# Minibinder design against a NadR/Ttd14 AAA domain protein

The binder covers the C-terminal helical region of its target, along with neighboring strands and loops, a surface that mixes nonpolar patches with charged side chains. The target is a NadR/Ttd14 AAA domain-containing protein from the Patescibacteria group. All structures and binding outcomes here are computed, not measured.

Target sequence: MKIAIIGTHSTGKTTLGRMLAEKLKELGYEVNYLNELARECPFPINEATSFEAQKWILDNQFRLEEEMHSTNGFLICDRATLDNFAYMKRVSKGLDIRSYEKKAAEHMSSYDFVFKTKKLNLEAEKDGIRSVNDEFRNEIDNLISKLLKKHKIDYFELYPTVDYEVHLEFILKRLQLSDFCNF

Starting binder, 93 residues: NELYERYFELKRQLKELLERRKREGRKELSPEEKERFDRLMKEYIAAGMRIEQIEEEANPNFENMSPEEKEAFRERRRRLRRERERRYRRERQ

Modelled complex:
Amino acid sequence: MKIAIIGTHSTGKTTLGRMLAEKLKELGYEVNYLNELARECPFPINEATSFEAQKWILDNQFRLEEEMHSTNGFLICDRATLDNFAYMKRVSKGLDIRSYEKKAAEHMSSYDFVFKTKKLNLEAEKDGIRSVNDEFRNEIDNLISKLLKKHKIDYFELYPTVDYEVHLEFILKRLQLSDFCNF
Amino acid sequence: NELYERYFELKRQLKELLERRKREGRKELSPEEKERFDRLMKEYIAAGMRIEQIEEEANPNFENMSPEEKEAFRERRRRLRRERERRYRRERQ
């Protein structure tokens, strides 16, 4: 079974994915975990990232998902193909990326479940230094949402909360596993 | 209906495997038990997803609900399914 946690950066996808992996292991499942590939990208990945960086990430996403997918357990992906493609689209500068979009969108059917994080407004807790990061996060969140709608991708949106236990419970309910976990 | 009964029976068998492991003081299922658990869990998840799809499709307003309303609908359906499961088990005693 393949599960993707998608969304813009700094929304707690990695923390949530790790918690889900640990819970499934506690239930007796084999669990593989695909880290967000930006962490291993050999090219710059900040706001000054390039098409080459995003192409590397997306190409390796396709490859590693195929290599890590097991018929007898779970693969938990920190990102899917279509939210990674949103980062590529942002830096394409009029390049013809239609073949990448088509491939990324078609690949979304390979996930048994897609869970999307929602950006929380943390600006009330932070000074103005983080406003640029919020604009970048909002831009990516909007692109992901538009792509999901355009390609009619089925997904579950997670509540806009910082409480990971709420998110974990929601995911486990969608997986039919809540009655096994004694919440 | 047959789908609900299959779903309830799958849940029962899965819980029995985990309870047996616990009663025997084991941390892991045996290789045979693990294969059976994995097979039953796959079918259980698929049956539960199909039940939820049917229940959502039967409600003409579901697509127009807010995310909060959809979750409230799902919680109500889960509660009703638990009530149906309890009746199913009583009828098999």
């Amino acid at each position: 079974m393949k599960i993707a946690i998608i969304g813009t950066h700094s929304t707690g996808k990695t923390t949530l994915g790790r918690m889900l992996a640990e819970k499934l292991k506690e239930l007796g499942y084999e669990v593989n975990y695909l880290n967000e590939l930006a962490r291993e990208c050999p090219f710059p990945i900040n706001e000054a990232t390039s098409f080459e960086a995003q192409k590397w990430i997306l190409d390796n996403q396709f490859r590693l998902e195929e290599e890590m997918h097991s018929t007898n357990g779970f693969l938990i992906c920190d990102r899917a193909t279509l939210d990674n493609f949103a980062y590529m689209k942002r830096v394409s500068k009029g390049l013809d990326i239609r073949s990448y979009e088509k491939k990324a969108a078609e690949h979304m059917s390979s996930y048994d479940f897609v869970f999307k994080t929602k950006k929380l407004n943390l600006e009330a807790e932070k000074d103005g230094i983080r406003s640029v990061n919020d604009e970048f996060r909002n831009e990516i969140d909007n692109l992901i949402s538009k792509l999901l709608k355009k390609h009619k991708i089925d997904y579950f949106e997670l509540y806009p909360t910082v409480d990971y236990e709420v998110h974990l419970e929601f995911i486990l309910k969608r997986l039919q596993l809540s009655d096994f976990c004694n919440f | 209906n047959e789908l609900y009964e299959r779903y309830f029976e799958l849940k029962r068998q899965l819980k029995e495997l985990l309870e047996r492991r616990k009663r025997e003081g084991r941390k892991e299922l045996s290789p045979e038990e693990k294969e059976r658990f994995d097979r039953l869990m796959k079918e259980y998840i698929a049956a539960g997803m199909r039940i939820e799809q049917i229940e959502e499709e039967a409600n003409p307003n579901f697509e127009n609900m807010s995310p909060e309303e959809k979750e409230a609908f799902r919680e109500r359906r889960r509660r009703l399914r638990r009530e149906r499961e309890r009746r199913y088990r009583r009828e098999r005693q």

Initially, the binder's first helix lies against target Phe180. Its second helix covers target Tyr29, Phe113 and Gln176, and its third runs past target Lys173 and Arg174. Every mutation is in the binder, and each variant is built on and compared with the running best, beginning with the starting design.

## 1. Positions 48 and 52

Mutating glycine 48 to phenylalanine and glutamate 52 to aspartate is disfavored by the calculation. In helix 2, Gly48 only grazes target Gln176, while Glu52 hydrogen-bonds to it and forms a salt bridge with target Arg174. The variant has no reliable pose, so crowding by the ring and aspartate's shorter reach remain conjectures.

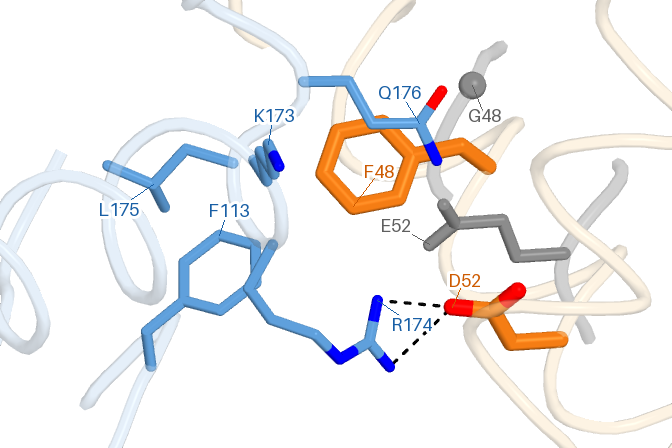
Glycine 48 to phenylalanine and glutamate 52 to aspartate near target Arg174 and Gln176, with old side chains gray, new ones orange and target residues blue. Only one of the repeated predictions is pictured each time, with dashes for its possible hydrogen bonds; the discussion ignores those that don't recur across predictions.

## 2. Positions 15, 18 and 44

With lysine 15 to histidine, leucine 18 to tryptophan and tyrosine 44 to histidine, the design is predicted to bind worse. All three original residues rest against target Phe180, and Tyr44 also hydrogen-bonds to the backbone of target Gln176. This cluster may be disrupted, but the new arrangement is uncertain.

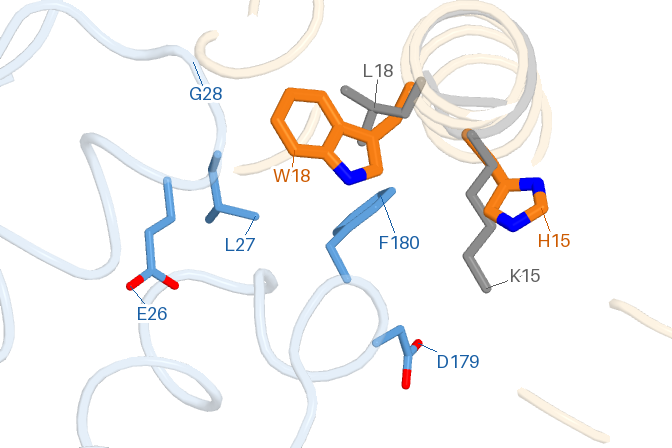
Leucine 18 to tryptophan and lysine 15 to histidine near target Leu27 and Phe180.

## 3. Position 41

For methionine 41 to phenylalanine, the predicted effect is negative. Met41, in helix 2, fits against target Tyr29 and Leu177. No dependable pose emerges for the variant; a rigid ring may suit this space less well than a flexible chain.

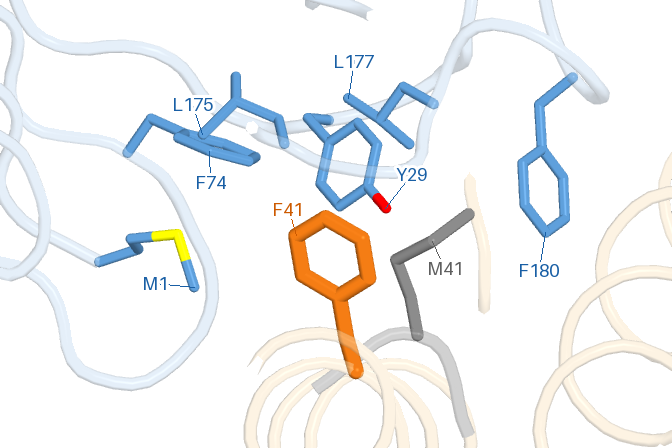
Methionine 41 to phenylalanine near target Tyr29, Phe74 and Leu177.

## 4. Positions 7 and 75

The variant with tyrosine 7 to phenylalanine and glutamate 75 to aspartate is predicted to bind better and becomes the running best. Without its hydroxyl, residue 7 loses a hydrogen bond to target Gln176, while Asp75 in helix 3 keeps the salt bridge to target Lys173. Binder Leu18 also loosens from target Phe180. These contacts do not explain the gain.

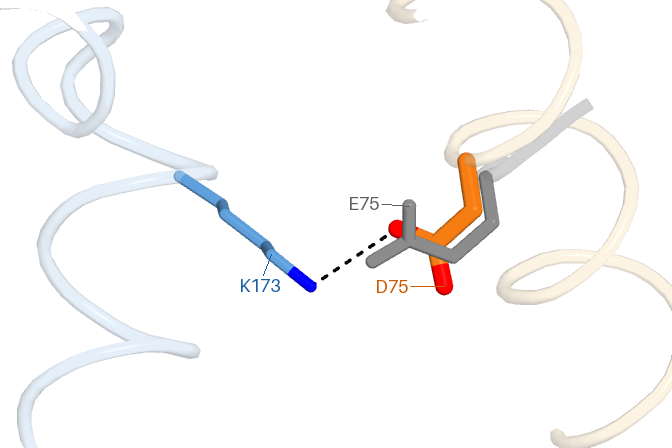
Glutamate 75 to aspartate beside target Lys173.

## 5. Positions 15, 18 and 67

Combining lysine 15 to phenylalanine, leucine 18 to glutamine and proline 67 to leucine is favored by the calculation, and all three carry forward. Phe15 stays against target Phe180 but gives up lysine's hydrogen bond to the backbone of target Asp179. Gln18 replaces glancing contacts with a hydrogen bond to the backbone of target Gly28. Leu67 meets target Tyr159, where proline had no lasting contact. Any of these could contribute.

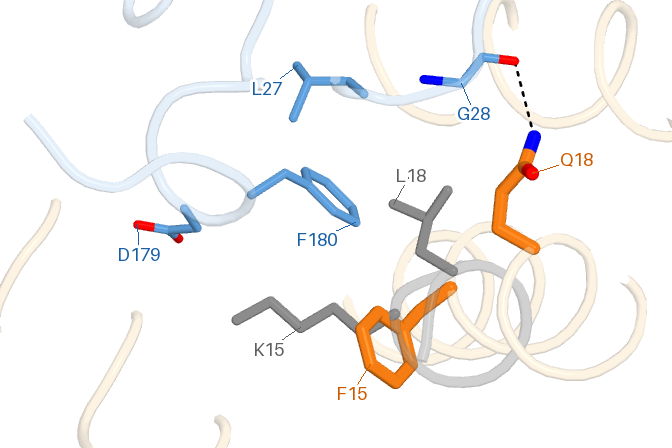
Lysine 15 to phenylalanine and leucine 18 to glutamine near target Gly28 and Phe180.

## 6. Positions 52 and 74

Glutamate 52 to alanine with arginine 74 to phenylalanine has a strongly negative predicted effect. Replacing Arg74 removes a like charge near target Arg174, but alanine cannot reproduce the bonds from Glu52 to target Arg174 and Gln176. That loss may dominate, though the variant cannot be placed reliably.

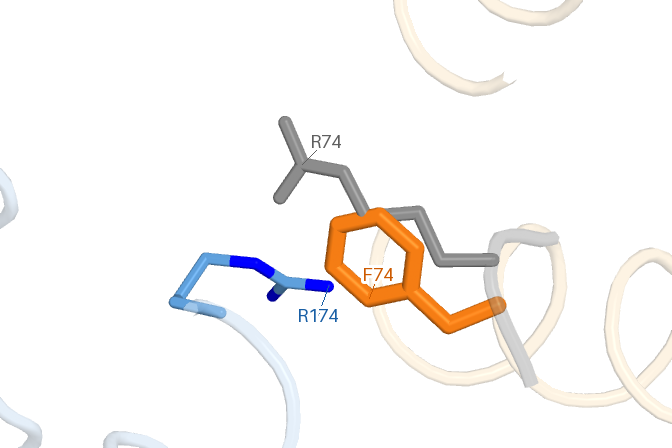
Arginine 74 to phenylalanine beside target Arg174, overlaid on the earlier design's pose.

## 7. Position 34

Mutating lysine 34 to histidine gives worse predicted binding. Lys34, in helix 2, forms a salt bridge with target Glu30, whereas His34 simply lies against target Glu30 and Asn72. Histidine is mostly neutral, so the lost charge is the likely cost.

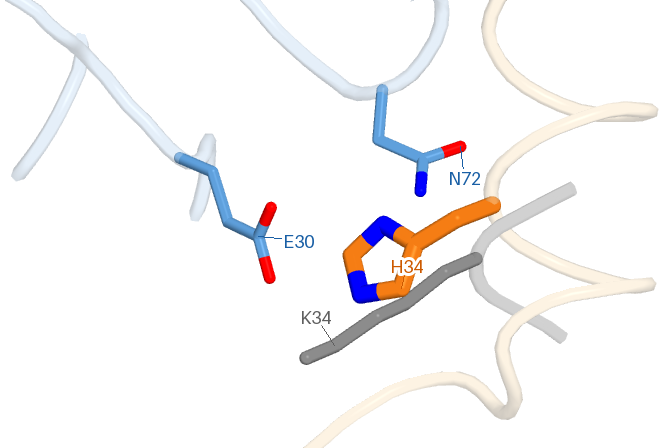
Lysine 34 to histidine beside target Glu30 and Asn72.

## 8. Positions 74 and 82

Arginine 74 to tyrosine plus arginine 82 to lysine is strongly disfavored by the calculation. In helix 3, Arg74 sits near target Arg174, and Arg82 makes a salt bridge with target Asp179. Removing an apparent repulsion again fails to yield a gain, but with two mutations and no trustworthy pose, the cause is unresolved.

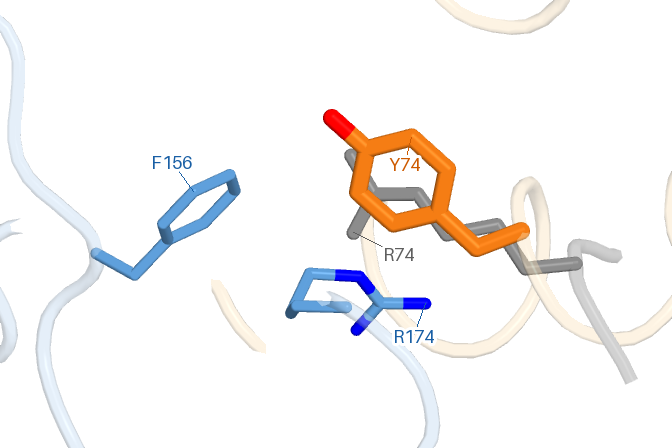
Arginine 74 to tyrosine near target Phe156 and Arg174.

## 9. Position 78

With arginine 78 to lysine, the design is predicted to bind far worse. Arg78 leans on target Lys173, close to the positive charges of that residue and target Arg174. Lys78 instead hydrogen-bonds to target Ser178 and pairs with target Asp179. Elsewhere, binder Gln18 gains a hydrogen bond to the backbone of target Leu27, but binder Lys34 loses its salt bridge and binder Arg82 its packing against Asp179. The swap may shift the wider interface at a cost that outweighs the new bonds.

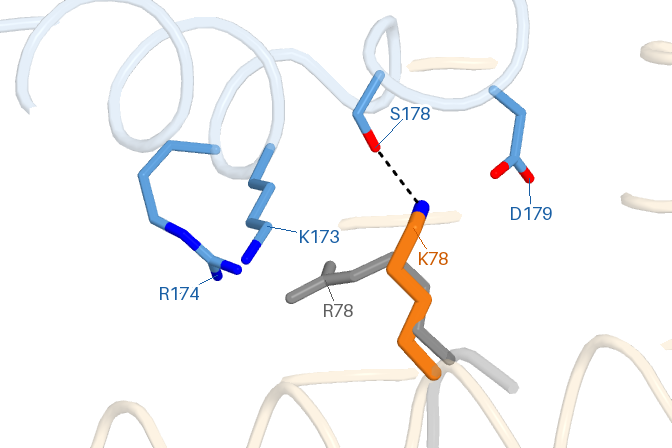
Arginine 78 to lysine among target Lys173, Arg174, Ser178 and Asp179.

## 10. Positions 11 and 41

The predicted effect of lysine 11 to tryptophan with methionine 41 to isoleucine is strongly negative. Lys11 pairs with target Asp179 and touches target Phe180, while Met41 now rests on target Tyr29 and Phe74. The new pose is uncertain; either the lost charge or isoleucine's branching could be responsible.

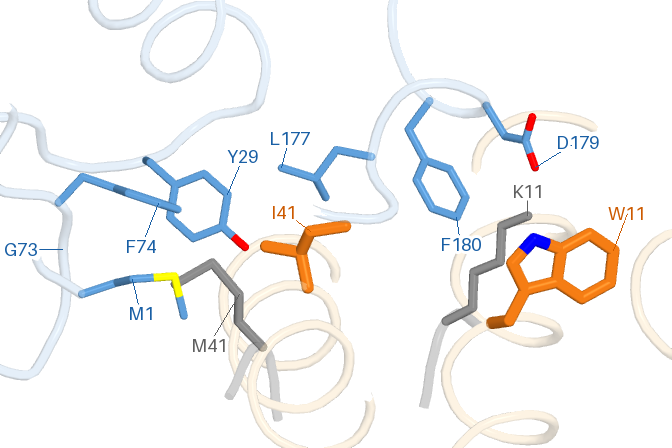
Methionine 41 to isoleucine and lysine 11 to tryptophan near target Tyr29, Phe74, Asp179 and Phe180.

## 11. Positions 38, 75 and 77

Together, aspartate 38 to lysine, aspartate 75 to glutamate and arginine 77 to methionine are disfavored by the calculation. Residue 38 trades a hydrogen bond to the backbone of target Gly73 for a salt bridge with target Glu30. Residue 75 still pairs with target Lys173, and residue 77 has no lasting contact either way. The trade may be a poor one, and binder Arg82 also loses its packing against target Asp179.

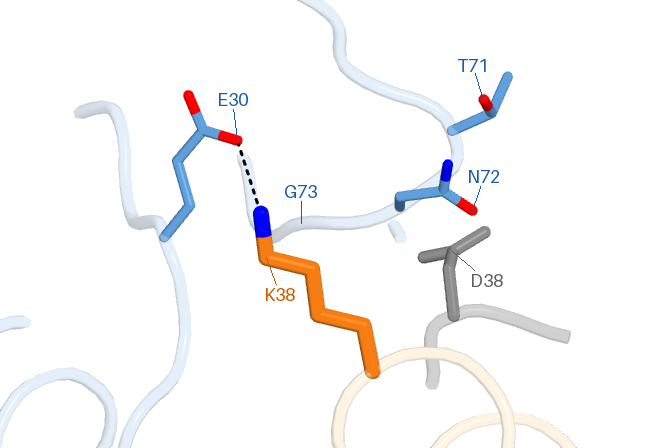
Aspartate 38 to lysine near target Glu30, Asn72 and Gly73.

## 12. Position 7

The phenylalanine 7 to leucine variant is predicted to bind much worse. Phe7 only brushes target Gln176, and Leu7 makes no persistent contact, yet binder Tyr44 loses its hydrogen bond to the Gln176 backbone. That bond is present with either tyrosine or phenylalanine at position 7, suggesting that an aromatic ring helps position Tyr44.

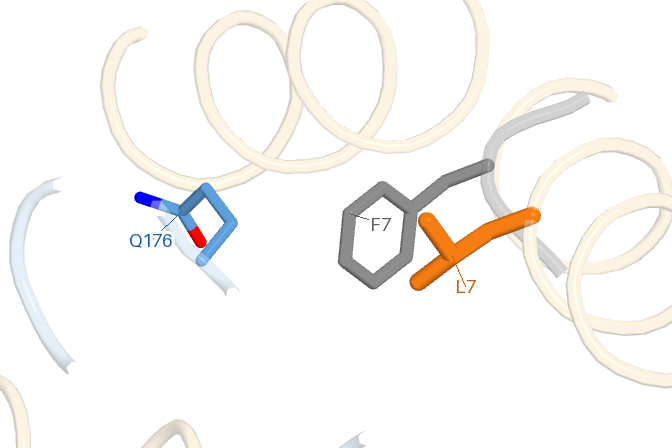
Phenylalanine 7 to leucine near target Gln176.

## 13. Positions 35, 52 and 67

Glutamate 35 to arginine, glutamate 52 to glutamine and leucine 67 to phenylalanine have a large negative predicted effect. Glu35 has no regular target partner, Glu52 pairs with target Arg174, and Leu67 touches target Tyr159. Neutralizing residue 52 is a plausible cause, but no reliable pose supports a firm explanation.

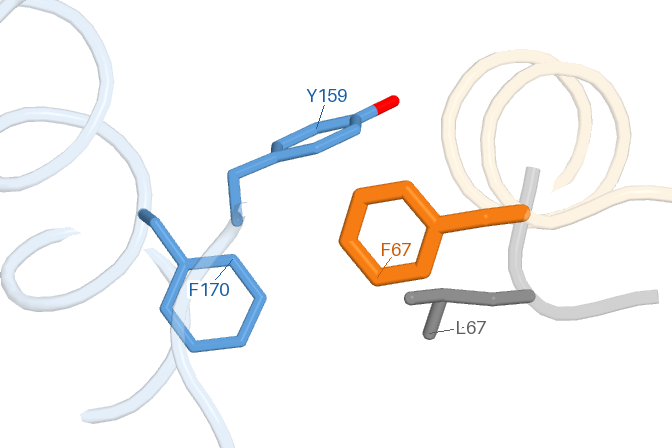
Leucine 67 to phenylalanine near target Tyr159 and Phe170.

## 14. Positions 18 and 75

Mutating glutamine 18 to lysine and aspartate 75 to tyrosine is heavily disfavored by the calculation. Gln18 bonds to the backbone of target Gly28, and Asp75 pairs with target Lys173. The variant's placement is unclear, but tyrosine cannot keep that salt bridge, which may contribute.

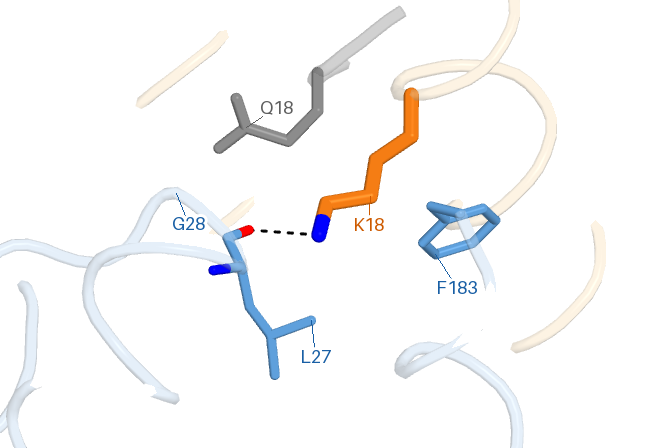
Glutamine 18 to lysine near target Leu27, Gly28 and Phe183.

## 15. Positions 41 and 44

With methionine 41 to arginine and tyrosine 44 to tryptophan, predicted binding is far worse. Met41 contacts target Tyr29 and Phe74, while Tyr44 lies against target Gln176 and Phe180. The variant has no well-defined pose; a charge in the nonpolar patch or a larger ring could each spoil the fit.

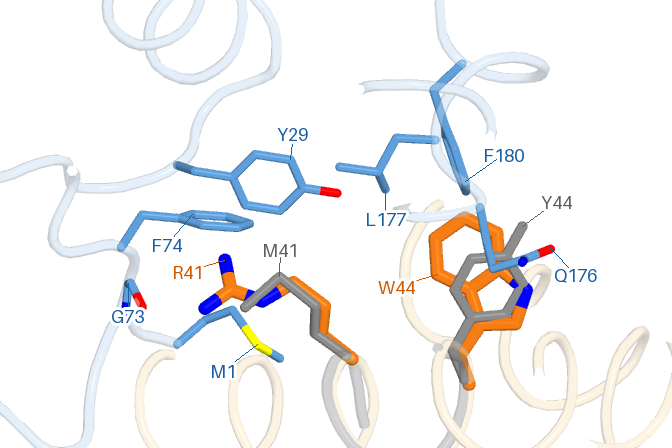
Methionine 41 to arginine and tyrosine 44 to tryptophan near target Tyr29, Phe74, Gln176 and Phe180, overlaid on the earlier design's pose.

## 16. Positions 1, 21 and 41

For asparagine 1 to serine, arginine 21 to alanine and methionine 41 to tyrosine, the predicted effect is strongly negative. Of the original residues, only Met41 consistently touches the target. A poorly fitting ring would agree with variant 3, although the pose is uncertain and the other mutations could affect the binder's fold.

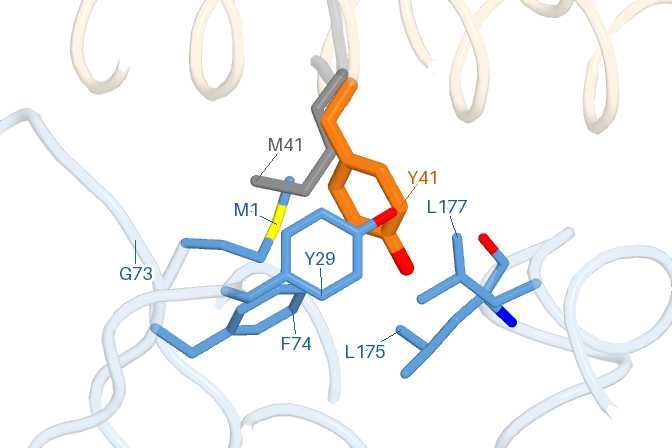
Methionine 41 to tyrosine near target Met1, Tyr29 and Phe74, overlaid on the earlier design's pose.

## 17. Position 37

Mutating phenylalanine 37 to glutamine is strongly favored by the calculation and is kept. Gln37, in helix 2, preserves the contact with target Tyr29 and adds a hydrogen bond to the backbone of target Gly28. Binder Met41 also gains contact with target Met1. The amide probably suits this loop because it can both pack and satisfy a backbone polar group.

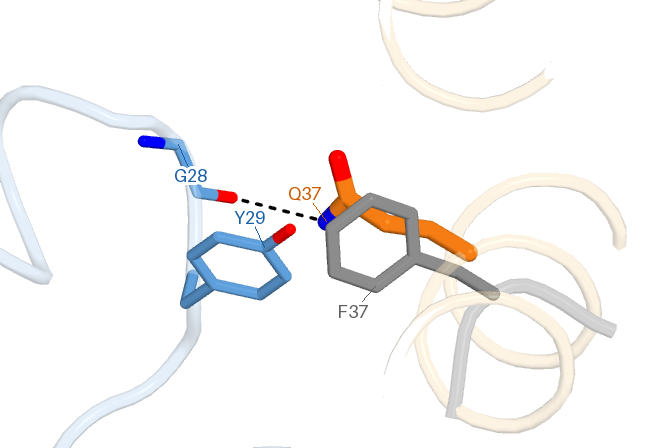
Phenylalanine 37 to glutamine beside target Gly28 and Tyr29.

## The resulting design

Variant 17 is the overall best and is predicted to bind far better than the start. It carries tyrosine 7 to phenylalanine, lysine 15 to phenylalanine, leucine 18 to glutamine, phenylalanine 37 to glutamine, proline 67 to leucine and glutamate 75 to aspartate.

Final sequence: NELYERFFELKRQLFELQERRKREGRKELSPEEKERQDRLMKEYIAAGMRIEQIEEEANPNFENMSLEEKEAFRDRRRRLRRERERRYRRERQ

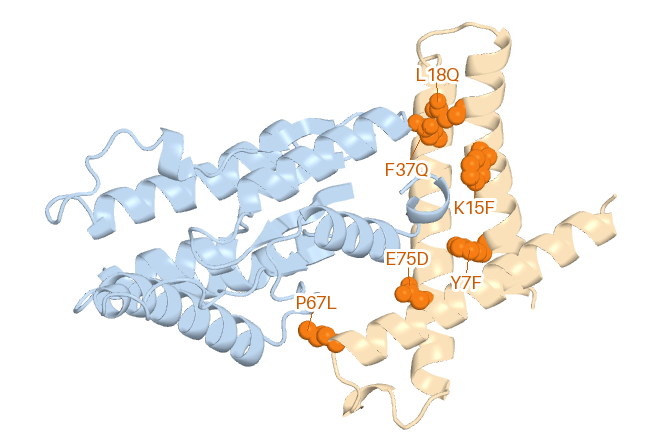
The final complex, with the target pale blue, the binder pale orange and side chains that differ from the start as orange spheres.

## What this target wants from a binder

The predictions favor a largely nonpolar center: flexible Met41 against target Met1, Tyr29 and Phe74, with binder Leu14, Phe15 and Tyr44 around target Phe180. Binder Ile45 and Met49 cover target Phe113, though neither is varied here. An aromatic residue at binder position 7 appears to support Tyr44.

Around this center, they favor glutamine at binder position 37 for the target's Gly28 backbone, lysine at 34 for target Glu30, and arginine over lysine at 78. Combined mutations give more tentative support to acidic binder residues at 52 and 75, facing target Arg174 and Lys173, and to binder Lys11 and Arg82 beside target Asp179.

The predictions argue against rings at binder position 41 and, less directly, against branching or charge there, or shortening or neutralizing Glu52. They also caution against judging a mutation by one contact, since variants that add a salt bridge or remove an apparent repulsion can still be predicted to bind worse.